The target is a DUF433 domain-containing protein from Cyanobacteriota.

Target sequence: MNKRTQLLEVIAALPEELVDQALNYVQMLQHPIQITPGVCGGQARIRNTRIPLWTLVSYRQQGAPDEELLANYPGLTAEDLSAAWHYYEQNPEQIDQEIAQDDLV

Starting binder: MSEEARRLYDAVPEDVAEADENNDFAPLDDLYVQLKDLILRIKASGINEERRLADVREIIEKLKKQEEKVKNPKIKAKAKMYIKKLEKLVNQ

All structures and outcomes here are computed predictions, and none has been tested experimentally.

Were the binder to take on Val33 to Gly, the predicted result would be an improvement in binding. Val33, in the binder's second helix, rests against the target's Cys40, Pro52 and Trp54. Glycine has no side chain and only grazes the target's Cys40, Gly41 and Gln43. The contacts do not explain the gain, but this variant becomes the running best.

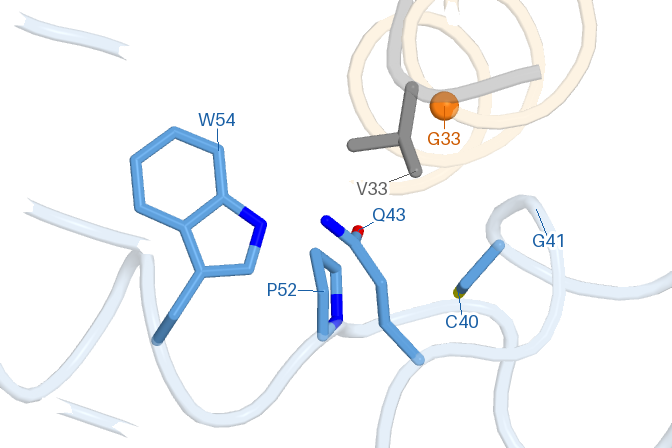
Val33 to Gly, with the old side chain in gray, the new residue in orange and the target's Cys40, Gly41, Gln43, Pro52 and Trp54 in blue. The close-ups each come from a single predicted structure, whose polar contacts are dashed; some don't hold up in repeat predictions, and the text doesn't count them.

Combining Ala26 to Glu, Lys36 to Ser and Lys78 to Val is likely, relative to the running best, very detrimental to binding. On the target, Arg50 and Ile51 had touched the alanine, Asp102 had formed a salt bridge with binder Lys36, and Tyr59 and Tyr73 had hydrogen-bonded to binder Lys78. The variant cannot be placed reliably, and no single substitution can be blamed.

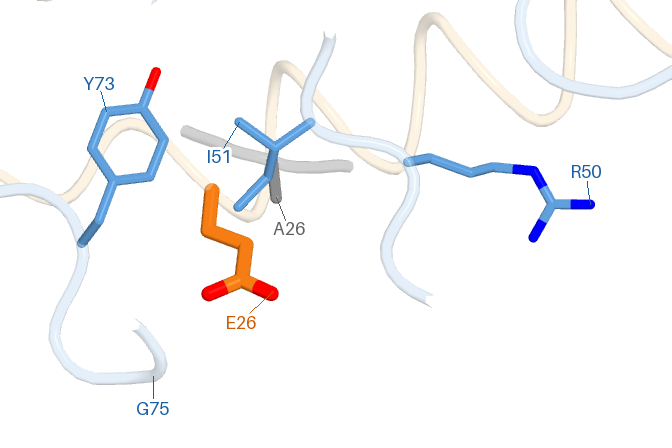
Ala26 to Glu, near the target's Arg50, Ile51 and Tyr73.

The prediction for Asp24 to Ile, Ala26 to Phe and Lys85 to His against this target: strongly unfavorable. The binder's Asp24, in a loop, had leaned on target Pro74, while its Lys85, in the fourth helix, had paired with target Asp102. Again no dependable complex emerges. Phenylalanine may be too bulky for alanine's place beside target Arg50, though this step cannot isolate that.

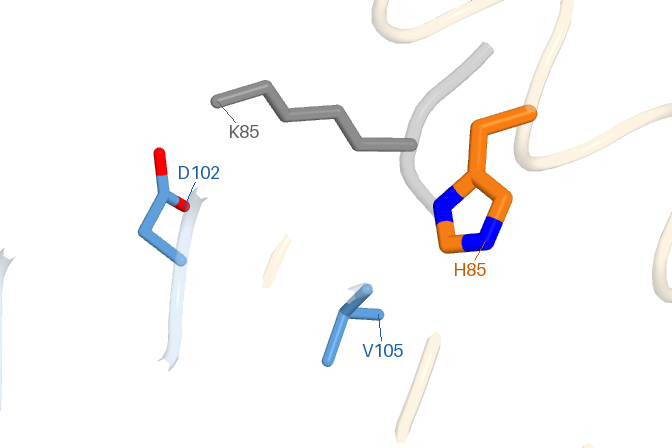
Lys85 to His, beside the target's Asp102 and Val105.

With Asp30 to Gln, Tyr32 to His and Gly33 to Tyr, predicted binding goes down sharply. Binder Gln30 still touches target Arg50 but loses the salt bridge, along with the hydrogen bond to the target's Cys40 backbone. Binder His32 keeps a hydrogen bond to target Asp102. The new tyrosine bonds to the backbone of target Cys40 and Gly41, yet the binder's Ala26 and Asp29 lose their packing against target Arg50 and Pro52, respectively. The added contacts apparently do not repay the losses.

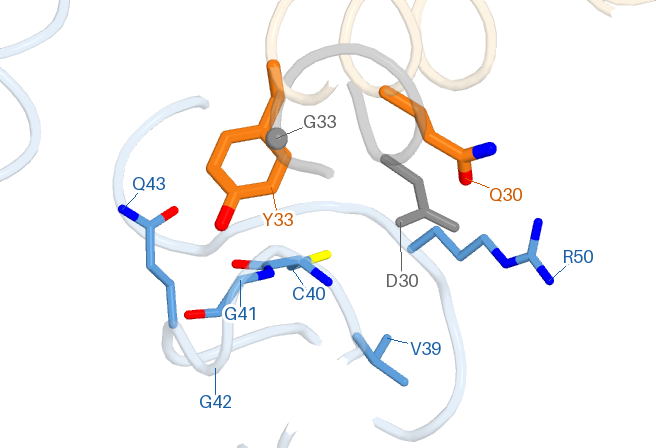
Gly33 to Tyr and Asp30 to Gln, with the target's Val39 through Gln43 and Arg50.

Were the binder to adopt Asn23 to Gly, binding would be expected to improve. Both versions of this loop residue only brush the target's Ala71, Asn72 and Pro74, so the contacts offer no explanation. Gly23 joins Gly33 in the running best.

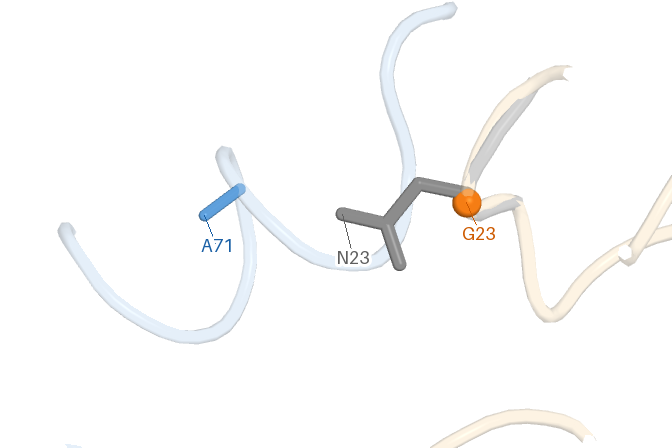
Asn23 to Gly, near the target's Ala71.

Together, Asp29 to Val, Asp30 to Leu and Lys85 to His are predicted to be highly detrimental. Binder Asp29 had sat against target Pro52 and hydrogen-bonded to target Tyr73, while binder Asp30 and Lys85 had made salt bridges. Valine and leucine side chains can supply neither a hydrogen bond nor a charge, which may be why the variant has no convincing position on the target.

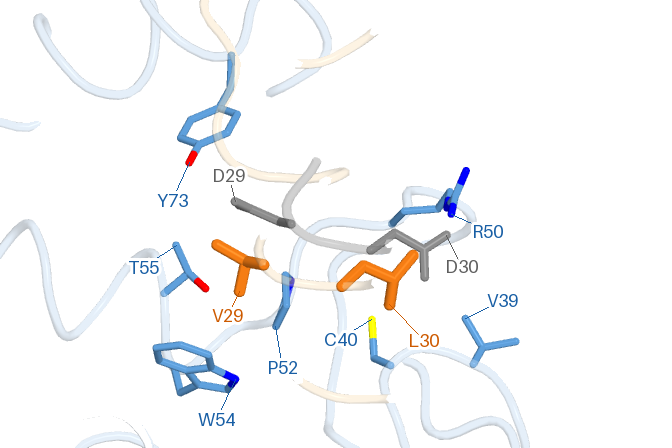
Asp29 to Val and Asp30 to Leu, among the target's Cys40, Arg50, Pro52 and Tyr73.

The computed verdict on Phe25 to Leu: unfavorable. Like phenylalanine, leucine at this second-helix position nestles against the target's Tyr59, Asn72 and Tyr73 and keeps a backbone hydrogen bond to that asparagine. However, binder Lys78 loses its bond to target Tyr73. An aromatic ring may fill the space beside the tyrosines better than a smaller, branched side chain, and Phe25 stays.

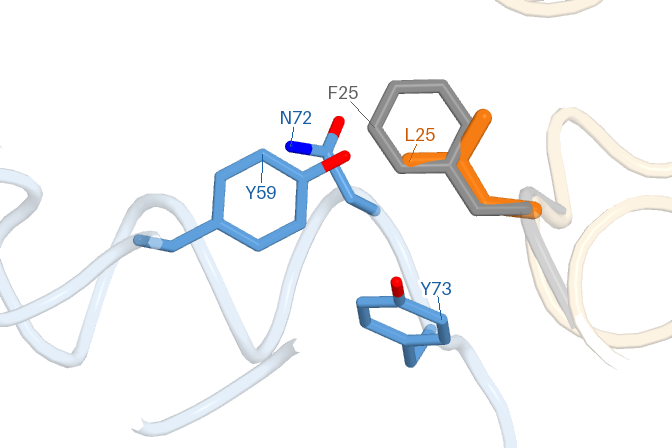
Phe25 to Leu, with the target's Tyr59, Asn72 and Tyr73.

What happens to modelled binding with Ala26 to Ser, Asp29 to Pro and Lys78 to Asn is that it falls steeply. Each of the original residues had contacted target Tyr73, and the variant's placement is too uncertain to read new contacts. Proline lacks the backbone hydrogen that helps hold a helix together, so it could also distort the binder's second helix.

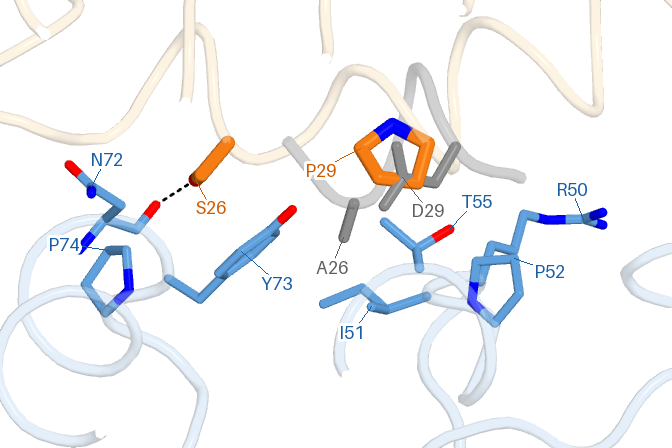
Asp29 to Pro and Ala26 to Ser, near the target's Arg50, Pro52 and Tyr73.

If the binder took on Leu40 to Phe, the expected result would be essentially no change in binding. Leucine, farther along the second helix, only skims target Gln101, and phenylalanine makes no consistent contact. The position seems peripheral, and the running best keeps leucine.

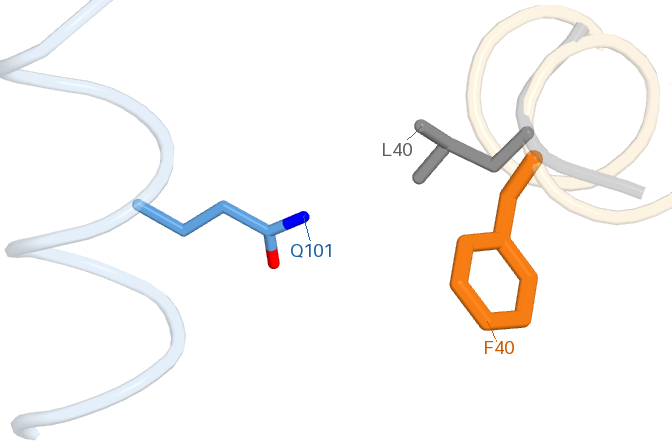
Leu40 to Phe, beside the target's Gln101.

Gly33 to Leu, Gln34 to Asn and Lys78 to His are likely, as a set, beneficial for binding. Leucine covers the target's hydrophobic patch of Cys40, Pro52 and Trp54. Asparagine hydrogen-bonds to the backbone of target Gly38 and Gly41, a loop that glutamine hardly engaged. Histidine gives up the lysine's bonds to target Tyr59 and Tyr73. Elsewhere, binder Lys85 gains a bond to the target's Asp102 backbone, while binder Phe25 and Asp30 shed some packing. The new contacts plausibly outweigh the losses, but the credit belongs to the whole set, which enters the running best.

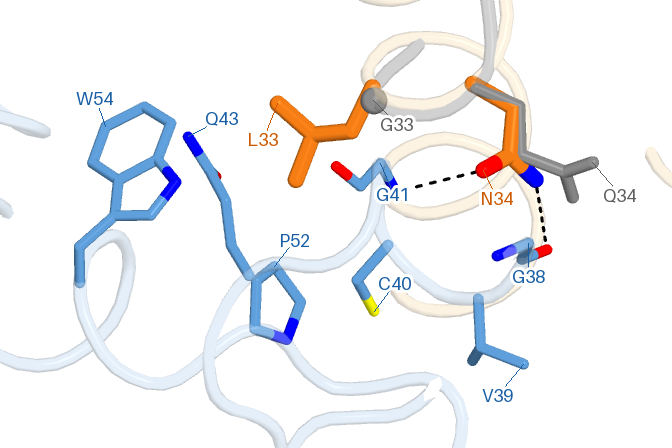
Gly33 to Leu and Gln34 to Asn, with the target's Gly38, Cys40, Gly41, Pro52 and Trp54.

The forecast for Lys85 to Met: unfavorable. Lysine had engaged both the charge and the backbone of target Asp102 while lying against target Val105. Methionine is similarly long but uncharged, and merely rests on the aspartate. Extra packing by binder Phe25, Ala26 and Lys36 does not compensate, suggesting that lysine's charged tip matters here.

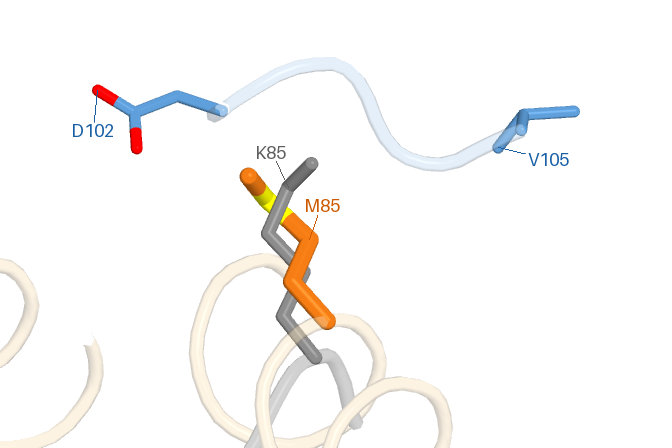
Lys85 to Met, beside the target's Asp102 and Val105.

With Gly23 to Asn, predicted binding stays about where it was. Restoring the starting residue leaves the same faint contacts with target Ala71, Asn72 and Pro74. Glycine remains in the running best, although its earlier advantage may have depended on the surrounding sequence.

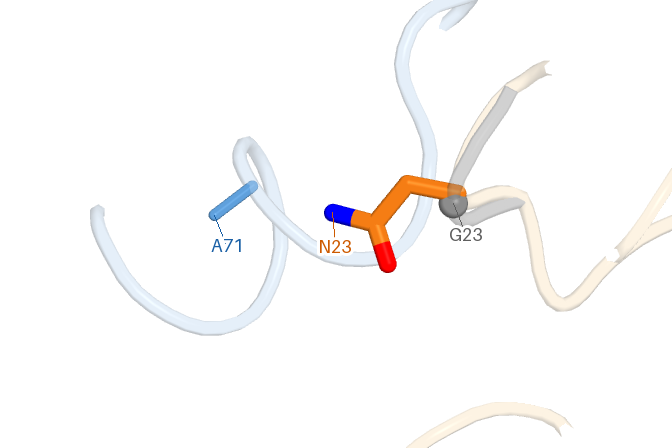
Gly23 to Asn, near the target's Ala71.

Were the binder to combine Asp29 to Leu, Leu40 to Ile and Lys85 to Phe, the predicted result would be a large loss of binding. Hydrophobic side chains replace the polar partners of target Tyr73 and Asp102, and no trustworthy arrangement of the complex remains. Those changes seem likelier causes than the conservative swap at binder position 40.

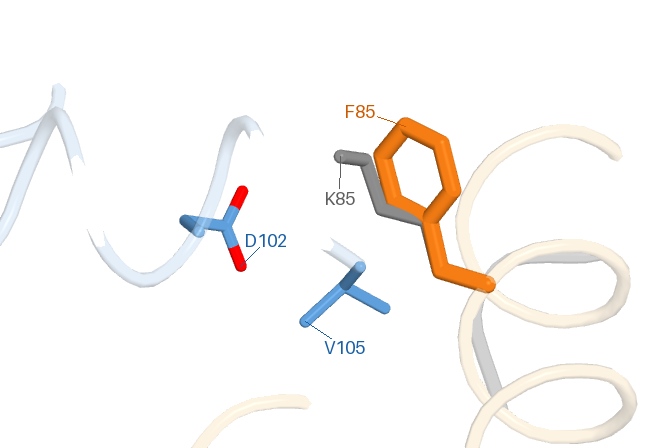
Lys85 to Phe, overlaid on the earlier design's pose, with the target's Asp102 and Val105.

Leu40 to Phe, now tried on the updated running best, is likely neutral for binding. This time the ring does settle against target Gln101, and binder Leu89 picks up target Val105. More contact here brings no clear benefit, so the substitution is left out.

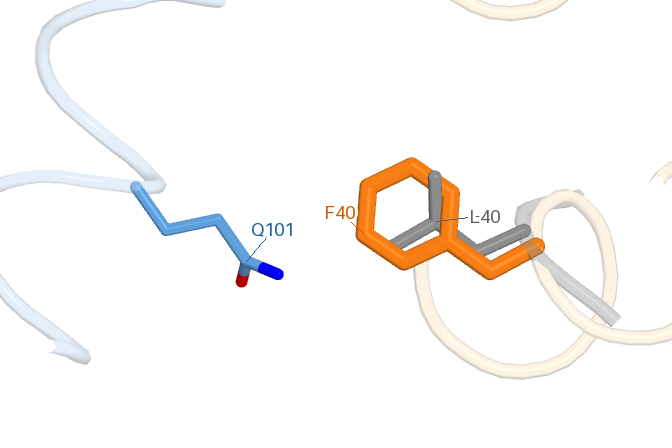
Leu40 to Phe, with the target's Gln101.

The prediction for Lys88 to Phe: no appreciable effect. Either side chain at this fourth-helix position lies against target Val105, so the charge appears dispensable. Binder Lys85 adds a hydrogen bond to that valine's backbone and binder Leu89 also touches it, but the running best retains Lys88.

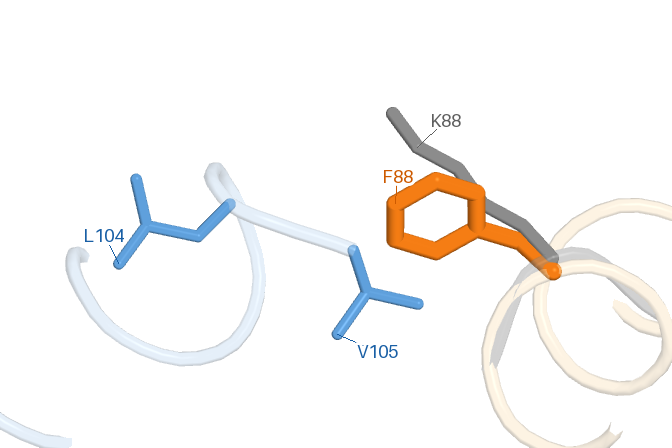
Lys88 to Phe, beside the target's Leu104 and Val105.

What happens to computed binding with Asp15 to Gln, Lys36 to Asp and Lys74 to Phe is that it drops a long way. The first two substitutions remove salt bridges to target Arg50 and Asp102. Phenylalanine trades hydrogen bonds with target Ala71 and Asn72 for packing against target Glu68 and Asn72. The binder shifts, bringing its Leu33 and Asn34 to target Arg50 while its Glu18 loses a salt bridge there. The original polar contacts may collectively hold it in register.

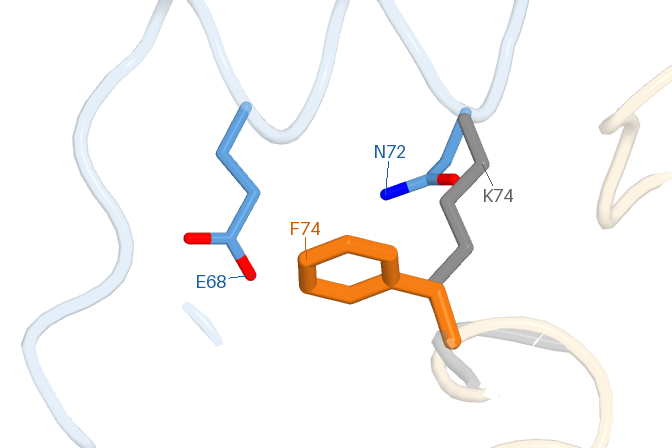
Lys74 to Phe, with the old binder overlaid on the new pose, near the target's Glu68 and Asn72.

Were the binder to take on Asp29 to Lys, a severe loss of binding would be expected. A long, positive side chain replaces the short, negative one that fitted against target Pro52 and hydrogen-bonded to target Tyr73. This substitution alone leaves the binder without a reliable placement. Every other step that replaced Asp29 did the same, which suggests that aspartate's size and polarity suit this spot.

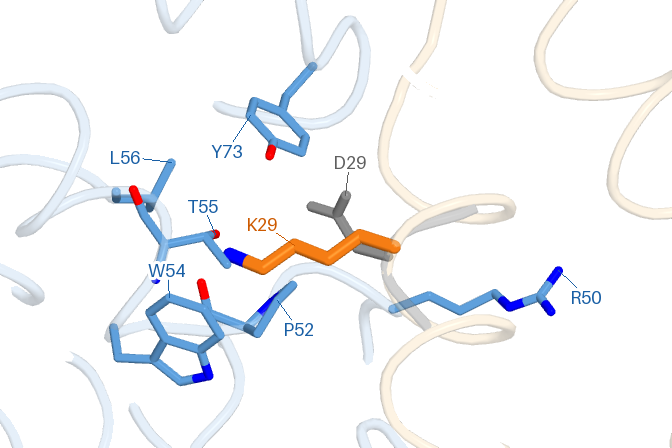
Asp29 to Lys, overlaid on the earlier design's pose, among the target's Arg50, Pro52, Trp54 and Tyr73.

The best design overall differs from the start by Asn23 to Gly, Val33 to Leu, Gln34 to Asn and Lys78 to His. It is predicted to bind far better than the starting binder, with a confidently modelled interface.

Final binder: MSEEARRLYDAVPEDVAEADENGDFAPLDDLYLNLKDLILRIKASGINEERRLADVREIIEKLKKQEEKVKNPKIKAHAKMYIKKLEKLVNQ

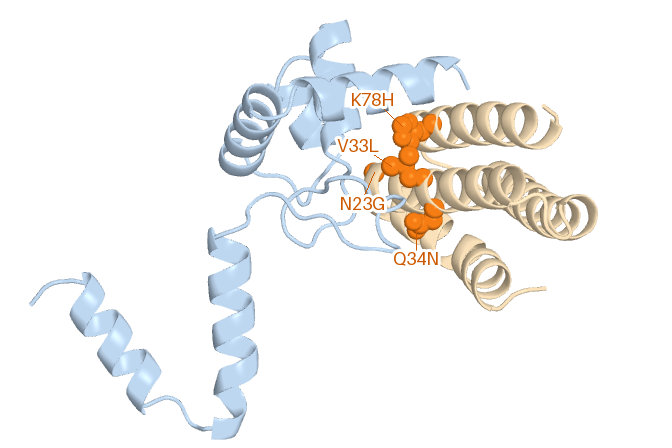
The final complex, with the target in pale blue, the binder in pale orange and side chains that differ from the start as orange spheres.

For this target, the predictions favor a binder whose second helix carries most of the interface. Single substitutions give the clearest support to the binder's Asp29 against target Pro52 and Tyr73, its aromatic Phe25 beside target Asn72 and Tyr73, and, from the fourth helix, its positive Lys85 at target Asp102. A hydrophobic Leu33 and a hydrogen-bonding Asn34 on the binder are favored as a package with His78.

Combined substitutions suggest, less directly, keeping acidic binder residues at 15, 18 and 30 around target Arg50, a small alanine at 26, and lysines at 36 and 74 facing target Asp102 and Asn72, respectively. Binder positions 40 and 88 tolerate phenylalanine without benefit. The predictions argue against replacing the binder's Asp29, stripping away the charged partners of target Arg50 and Asp102, or assuming that extra contact alone makes a better design.